A glutamate projects from a helix of the target, a nickel superoxide dismutase from a Gammaproteobacteria bacterium, with an isoleucine and a tyrosine to one side and a leucine to the other. A 125-residue nanobody is modelled against this patch. All structures and outcomes here are computed predictions, with no measured affinity behind them.

Target sequence: MIDIKKIKAHCDIPCAIYDTMPAQYQALSVIRFLDLINEISNSLDDPENLAKLVRLIDQKEVHAVNAKNEITTIWGDYFKEPQISKYPEIHEITHSIMIAASKCKQSLDRQNGLDLLKNINQFSEIFWATKDMETELKTVPYEPKLEVVCPK

Starting nanobody sequence: EVQLVESGGGLVQPGGSLRLSCAASGFTISSLATAWFRQAPGKEREGVSGISIYYGNTYYADSVKGRFTISSDNAKNTVYLQMNSLRPEDTAVYYCARGRRILRRPLAIEEFDYWGKGTLVTVSS

A model of the two together, with the target as the first chain:
Amino acid sequence: MIDIKKIKAHCDIPCAIYDTMPAQYQALSVIRFLDLINEISNSLDDPENLAKLVRLIDQKEVHAVNAKNEITTIWGDYFKEPQISKYPEIHEITHSIMIAASKCKQSLDRQNGLDLLKNINQFSEIFWATKDMETELKTVPYEPKLEVVCPK
Amino acid sequence: EVQLVESGGGLVQPGGSLRLSCAASGFTISSLATAWFRQAPGKEREGVSGISIYYGNTYYADSVKGRFTISSDNAKNTVYLQMNSLRPEDTAVYYCARGRRILRRPLAIEEFDYWGKGTLVTVSS
Repeated sequence: MIDIKKIKAHCDIPCAIYDTMPAQYQALSVIRFLDLINEISNSLDDPENLAKLVRLIDQKEVHAVNAKNEITTIWGDYFKEPQISKYPEIHEITHSIMIAASKCKQSLDRQNGLDLLKNINQFSEIFWATKDMETELKTVPYEPKLEVVCPK
Repeated sequence: EVQLVESGGGLVQPGGSLRLSCAASGFTISSLATAWFRQAPGKEREGVSGISIYYGNTYYADSVKGRFTISSDNAKNTVYLQMNSLRPEDTAVYYCARGRRILRRPLAIEEFDYWGKGTLVTVSS
């Protein structure tokens, strides 16, 4: 009775490994690059610092895009009707992440990085709640030493 | 030890107002979500309103939207429920509860791990 073709289509299920830490890492990296940019902003007459600034801005923008991609994957692949019905705000939060990440690409304001991280942490809280996992806030042991949502 | 102490209940006429307070100790209200539930005689406990200060979100049950306002004073570690245009059907024991940093729709009792003892609100002529 089981069609091999239909079984193959149903077996196109992802590996079932989803985690919000990659997105949190990307947001932390954005904030770290913003801090490093600020540290050299008064020393740009040094050609080495000017070259460093260019690299820092490029990496900030790459990590902001990566944060969008990590969240889009989980939002698109993991969140289905059972999760969405409990937490319908997930769509609004995802959109807020996209907006905050775009602002991180377009400016050097550290607050945009903080907003990105906070929105991703809220996404993470919901993600773990849909898996019946409790969470805690942990301060990362590296700069920028900010809090991330972690499963217990 | 986590404690939640409700106050501000009492007898009020229909159309009147009350403000409930929930003083929290043993945790910081800005780090988790706090919600109000109520239980009328002979009825199931139901979610009324919730606030996640950390994420800046609020929730209101349809039956109280536009009449009730949840707020907080982080310095006093206290959550408030301003209840306006009170009706006889608002008569209940009101409970303050602590839960996760996010709020489920609708509020579900099992998402909250610490509860106050409640304060009685009676809306009657």

Numbering runs sequentially along each chain, without an antibody numbering scheme. The glutamate is the target's Glu125. The binder's CDR2 loop covers the stretch from Lys118 to Glu125, while CDR3 reaches from Leu137 across to Lys86 and Tyr87. Edits are always to the binder, and each candidate is made from and compared with the reference, the best design so far.

We begin with p.Ser52Ala/p.Glu111Asp. Ser52 in CDR2 has no stable contact, and Glu111 in CDR3 only grazes the target's Tyr87. The pair scores above the starting design and becomes the reference. Neither new residue holds a steady contact, and the binder's Arg100 stops resting on Ala129, so the contacts do not explain the gain.

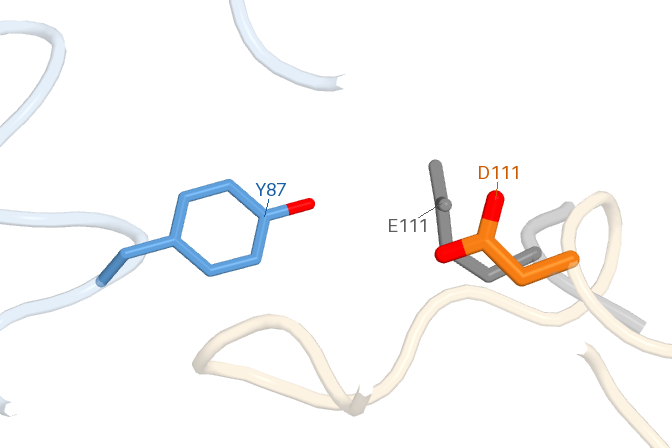
The p.Glu111Asp edit near Tyr87, with the old side chain gray, the new one orange and target residues blue. Throughout, dashed lines are the polar contacts of just the one model drawn; the discussion ignores those that don't recur across predictions.

In p.Arg101Lys/p.Ile102Leu, two central CDR3 residues change. Arg101 forms a salt bridge with the target's Glu125, hydrogen-bonds to Thr135 and lies against Leu137, while Ile102 touches Tyr87, Glu125 and Ile126. The candidate scores far below the reference, and no reliable binding mode emerges. Both edits preserve chemical class, which suggests that shape matters at one or both positions: lysine, for instance, keeps the charge but lacks arginine's flat, hydrogen-bonding guanidinium group.

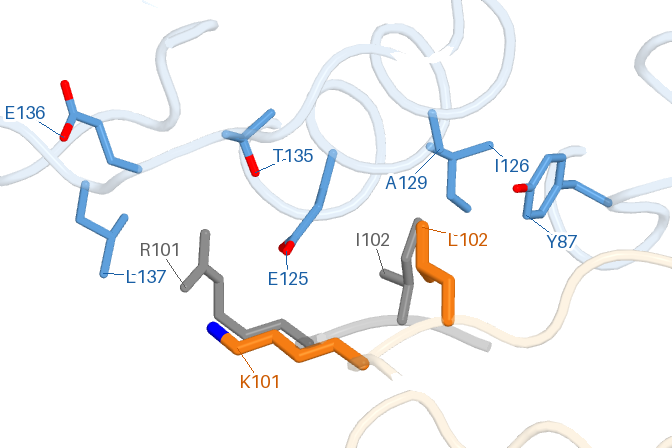
The p.Arg101Lys/p.Ile102Leu edits among target residues Tyr87, Glu125, Ile126 and Leu137.

The edit p.Arg105Met replaces a CDR3 residue that rests on the target's Pro88 and shares a backbone-to-backbone hydrogen bond with Lys86. It scores about level with the reference and is not kept. Methionine preserves both interactions, probably because neither needs a charged side chain.

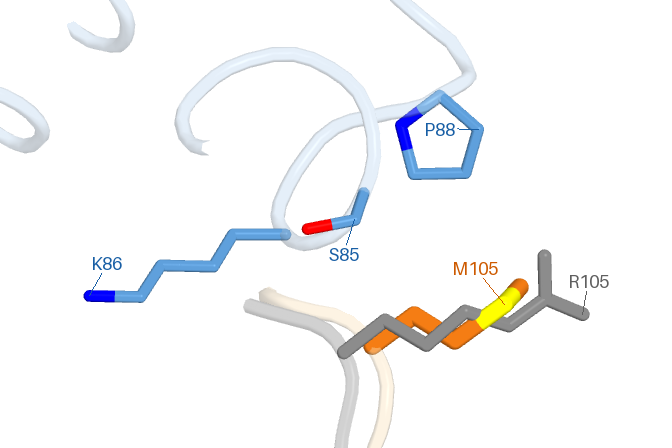
The p.Arg105Met edit beside target residues Lys86 and Pro88.

Next, p.Tyr55Val/p.Arg105Lys changes the same arginine together with a CDR2 tyrosine that spreads over the target's Lys118, Asn121, Gln122 and Glu125, hydrogen-bonding to the last. This is computed to be unfavorable. The nanobody shifts: Val55 reaches only Gln122, its neighbor Tyr54 moves from Lys118 to Gln122, and Lys105 bonds to the Lys86 backbone. Since position 105 tolerates methionine, the loss of the broad ring is the likelier cause.

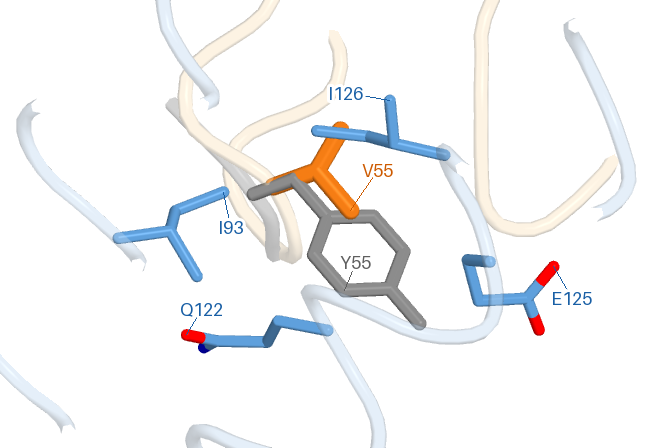
The p.Tyr55Val edit near target residues Gln122, Glu125 and Ile126, with the old binder laid onto the new pose.

With p.Arg101Val/p.Arg104Phe, the binder gives up its salt bridge to Glu125 and also a CDR3 arginine that touches Tyr87 close to the target's like-charged Lys86. The result is strongly unfavorable in the computation, and the nanobody cannot be placed with confidence. Valine cannot pair with a carboxylate, which may outweigh any relief of repulsion at position 104.

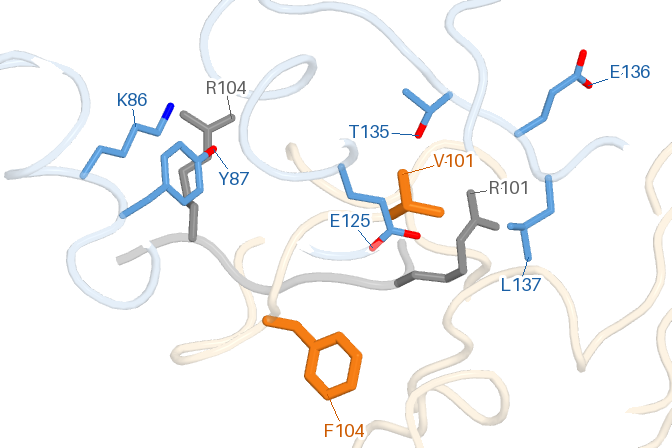
The p.Arg101Val/p.Arg104Phe edits with target residues Lys86, Tyr87, Glu125 and Leu137.

The candidate p.Tyr54His/p.Tyr55Phe alters both adjacent tyrosines. Tyr54 lies against the target's Lys118 and Leu137 and bonds to Lys118 through its backbone, while Tyr55 hydrogen-bonds to Glu125. It scores below the reference. His54 retains only Leu137, and Phe55 still covers Asn121, Gln122 and Glu125 but has no hydroxyl to offer. The lost hydrogen bonds and Lys118 packing plausibly cost more than fresh contacts by the binder's Arg100 and Arg101 return.

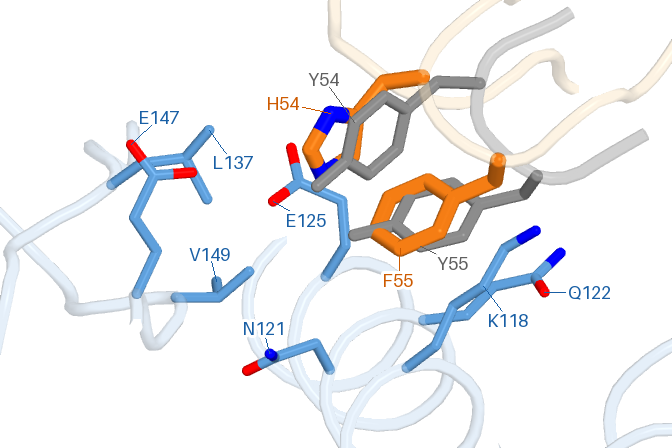
The p.Tyr54His/p.Tyr55Phe edits against target residues Lys118, Asn121, Glu125 and Leu137.

Consider p.Arg101His/p.Leu103Phe, which changes the partner of Glu125 and a CDR3 leucine that just brushes the target's Tyr87 and Glu89. It falls far below the reference, leaving the complex uncertain. Histidine is shorter than arginine and mostly neutral, so it probably cannot sustain the salt bridge, though the bulkier Phe103 may contribute.

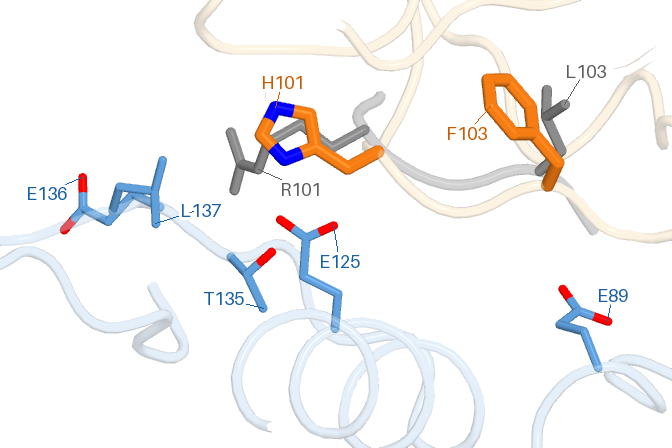
The p.Arg101His/p.Leu103Phe edits near target residues Glu89, Glu125 and Leu137.

In p.Arg100Asn/p.Arg101Ser, small polar residues replace the CDR3 arginines that pair with the target's Glu134 and Glu125, respectively. The change is computed to be highly unfavorable and yields no dependable pose. A likely reading is that this acidic stretch needs positive charge opposite it.

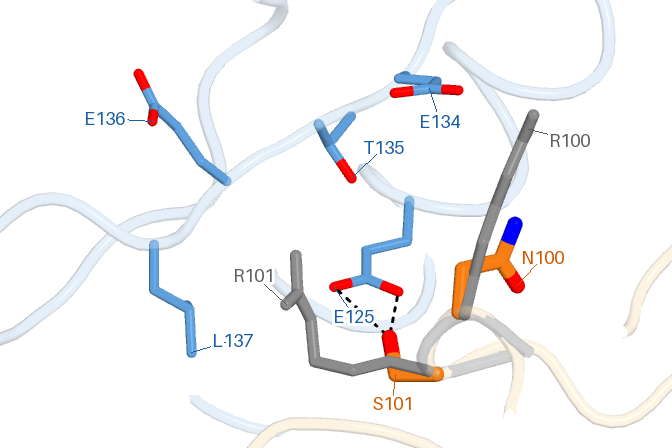
The p.Arg100Asn/p.Arg101Ser edits facing target residues Glu125, Glu134 and Thr135.

The pair p.Ala33Ser/p.Ile102Phe involves a CDR1 alanine without steady target contact and the isoleucine that sits on Tyr87, Glu125 and Ile126. It is computed to be favorable and is carried forward as the reference. Phe102 meets the same partners, Ser33 makes no lasting contact, and Arg101 now also touches the target's Glu136. An aromatic ring may fill the largely nonpolar patch more fully, but an indirect effect of Ser33 cannot be excluded.

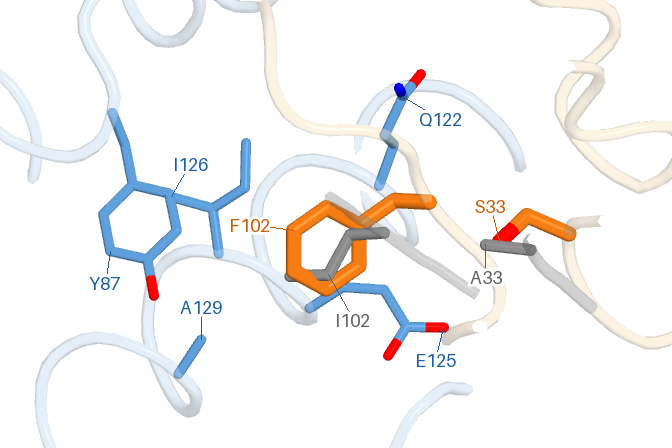
The p.Ala33Ser/p.Ile102Phe edits, with target residues Tyr87, Glu125, Ile126 and Ala129.

On its own, p.Leu103Asp changes a residue that now only skims the target's Glu89. The candidate scores far below the reference. Asp103 skims Glu89 just as lightly, so direct contacts say little. Repulsion between the carboxylates or a disturbed CDR3 conformation could be responsible.

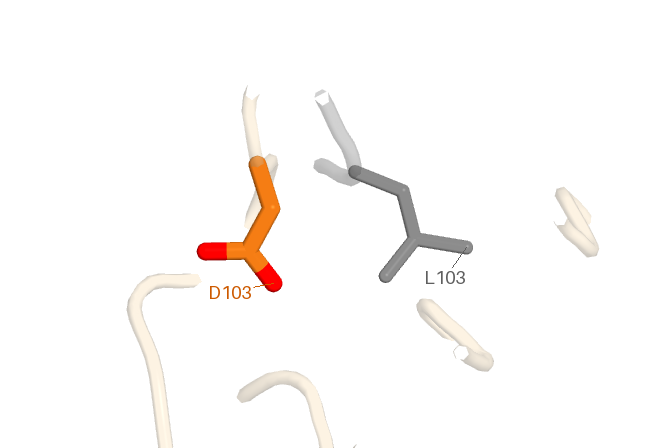
The p.Leu103Asp edit, with no target residue near enough to be drawn.

With p.Tyr55Gln/p.Arg101Tyr, two residues that grip Glu125 change together; Tyr55 also bonds to the target's Asn121 backbone in this reference. The computed effect is very unfavorable, and no convincing docked arrangement appears. Both replacements can donate hydrogen bonds, but that presumably does not make up for a ring at 55 and a charge at 101.

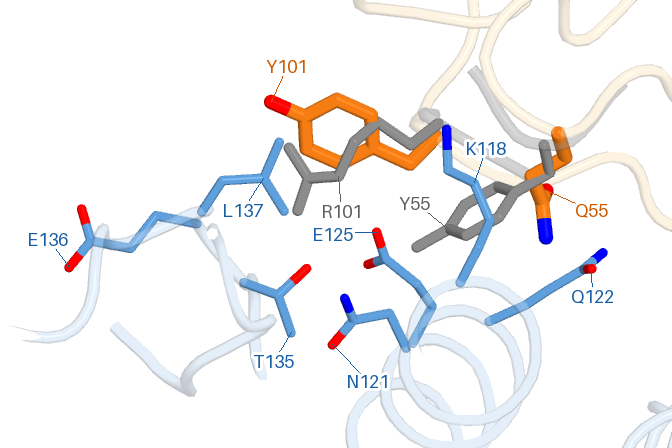
The p.Tyr55Gln/p.Arg101Tyr edits near target residues Asn121, Glu125 and Leu137, with the variant laid onto the earlier pose.

Now take p.Arg101Ser/p.Phe102Met. The arginine spans the target's Glu125, Thr135, Glu136 and Leu137, and the phenylalanine covers Tyr87, Glu125 and Ile126. This candidate lands far below the reference. Ser101 hydrogen-bonds to Glu125 but reaches none of the other partners. Met102 gains Gln122 and a backbone bond to Glu125 while losing Tyr87, and the binder's Asn57 loses its hydrogen bond to Gln122. Neutral bonds to the glutamate seem a poor exchange for the salt bridge and the wider packing.

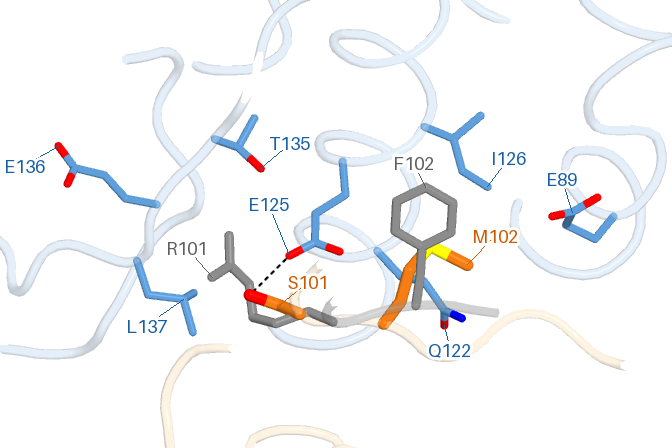
The p.Arg101Ser/p.Phe102Met edits around target residues Gln122, Glu125, Ile126 and Leu137.

The edits p.Tyr54Asp/p.Tyr55Phe remove the ring lying on Lys118 and Leu137 and the neighboring hydroxyl directed at the helix. They are computed to be markedly unfavorable, far below the reference. The binder moves, leaving Asp54 in faint contact with the target's Gln122 and Phe55 on Gln122, Glu125 and Ile126. Arg101 no longer lies against Glu125, and a new salt bridge from Arg105 to Glu89 does not compensate. The tyrosines apparently help hold the whole nanobody in register.

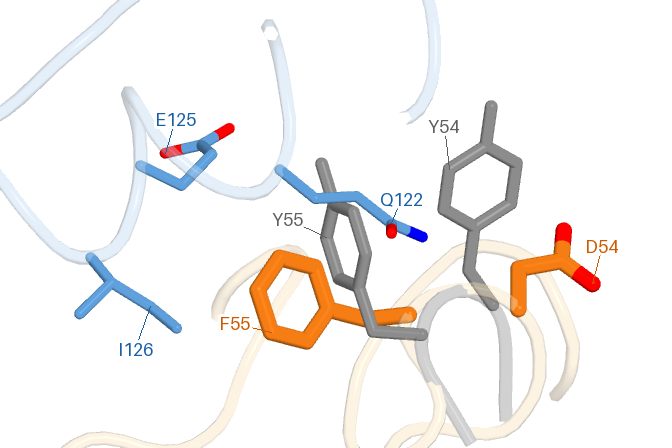
The p.Tyr54Asp/p.Tyr55Phe edits near target residues Gln122, Glu125 and Ile126, with the old binder laid onto the new pose.

In p.Tyr54Asp/p.Leu103Ala, the tyrosine on Lys118 and Leu137 is replaced along with the leucine at the edge of Glu89. The pair scores far below the reference and has no well-defined placement. A short carboxylate is probably ill suited to the nonpolar Leu137, although shrinking position 103 could also matter.

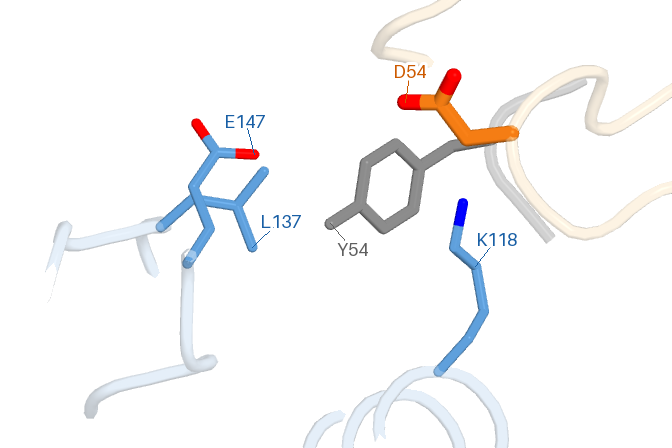
The p.Tyr54Asp edit near target residues Lys118, Leu137 and Glu147, with the variant laid onto the earlier pose.

The candidate p.Tyr54Arg/p.Arg101Lys changes the residues that share the target's Leu137, one also touching Lys118 and the other Glu125. It proves strongly unfavorable in the computation, without a trustworthy pose. Arg54 would bring positive charge near Lys118, and Lys101 may lack the geometry for the original contacts.

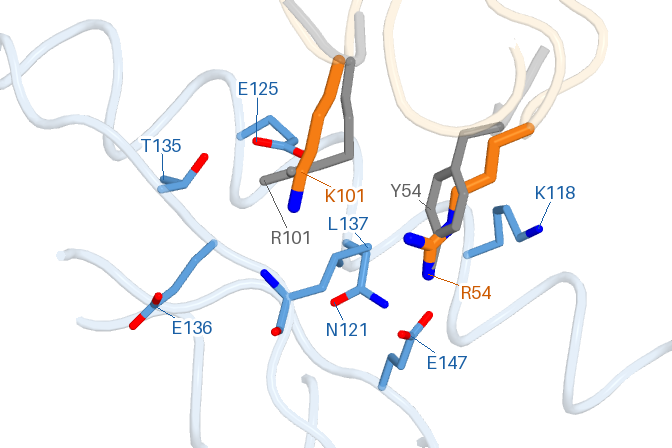
The p.Tyr54Arg/p.Arg101Lys edits near target residues Lys118, Glu125 and Leu137, with the variant laid onto the earlier pose.

With p.Arg101Asn/p.Leu103Lys, positive charge leaves the position paired with Glu125 and appears at the one skimming Glu89. The score is far below that of the reference, and the binding mode is unresolved. Preserving the loop's net charge is not enough here, which suggests that its placement matters.

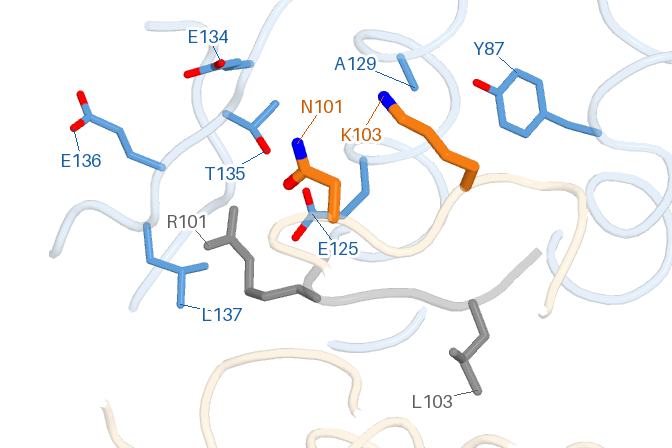
The p.Arg101Asn/p.Leu103Lys edits near target residues Tyr87, Glu125 and Leu137, with the variant laid onto the earlier pose.

The edit p.Arg104Pro replaces the arginine that presses against the target's Tyr87 and positively charged Lys86. It scores above the reference and takes its place. Pro104 keeps the Tyr87 contact, and the binder's Glu110 now forms a salt bridge with Lys86. Phe102 extends to Ala129 and the Arg105 backbone bonds to Glu89, while Arg101 lets go of Thr135 and Glu136. Removing the repulsion probably helps, and proline may also steady the loop.

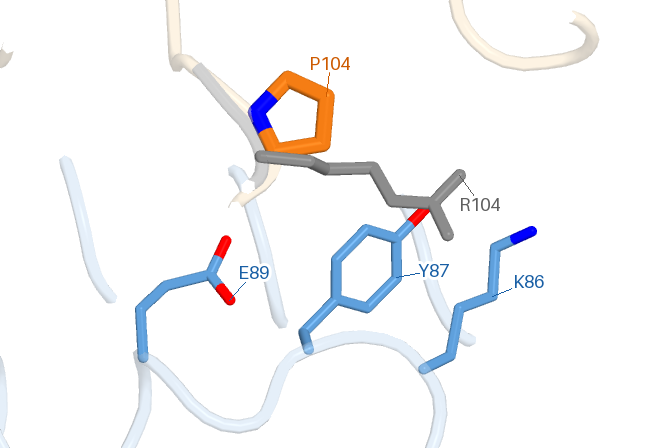
The p.Arg104Pro edit beside target residues Lys86, Tyr87 and Glu89.

The best design overall is therefore p.Ala33Ser/p.Ser52Ala/p.Ile102Phe/p.Arg104Pro/p.Glu111Asp. It scores far above the start, with a confidently predicted interface.

Final nanobody sequence: EVQLVESGGGLVQPGGSLRLSCAASGFTISSLSTAWFRQAPGKEREGVSGIAIYYGNTYYADSVKGRFTISSDNAKNTVYLQMNSLRPEDTAVYYCARGRRFLPRPLAIEDFDYWGKGTLVTVSS

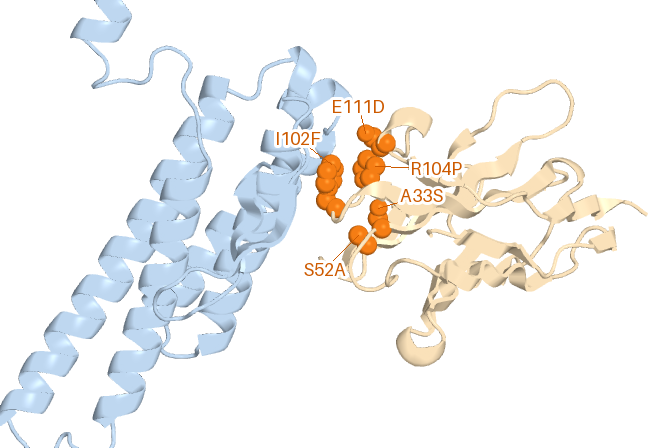
The final complex, with the target pale blue, the binder pale orange and side chains that differ from the start shown as orange spheres.

The predictions favor a binder that holds the target's Glu125 with an arginine at 101 and a tyrosine at 55. Every candidate lacking Arg101 scores far lower, although each also carries another edit. Tyrosine at 54 suits Lys118 and Leu137, Asn57 supplies a hydrogen bond to Gln122, and phenylalanine at 102 suits the patch formed by Tyr87, Ile126 and Ala129.

Near the target's Lys86, the models prefer an uncharged proline at 104, with Glu110 supplying the opposite charge and Asp111 bonding to Tyr87. Position 105 tolerates methionine in an earlier reference, but its arginine pairs with Glu92 in the final model. The predictions argue against replacing Arg101 even with lysine, giving up the CDR2 tyrosines, keeping an arginine against Lys86, or putting aspartate in place of Leu103, however little that leucine appears to touch.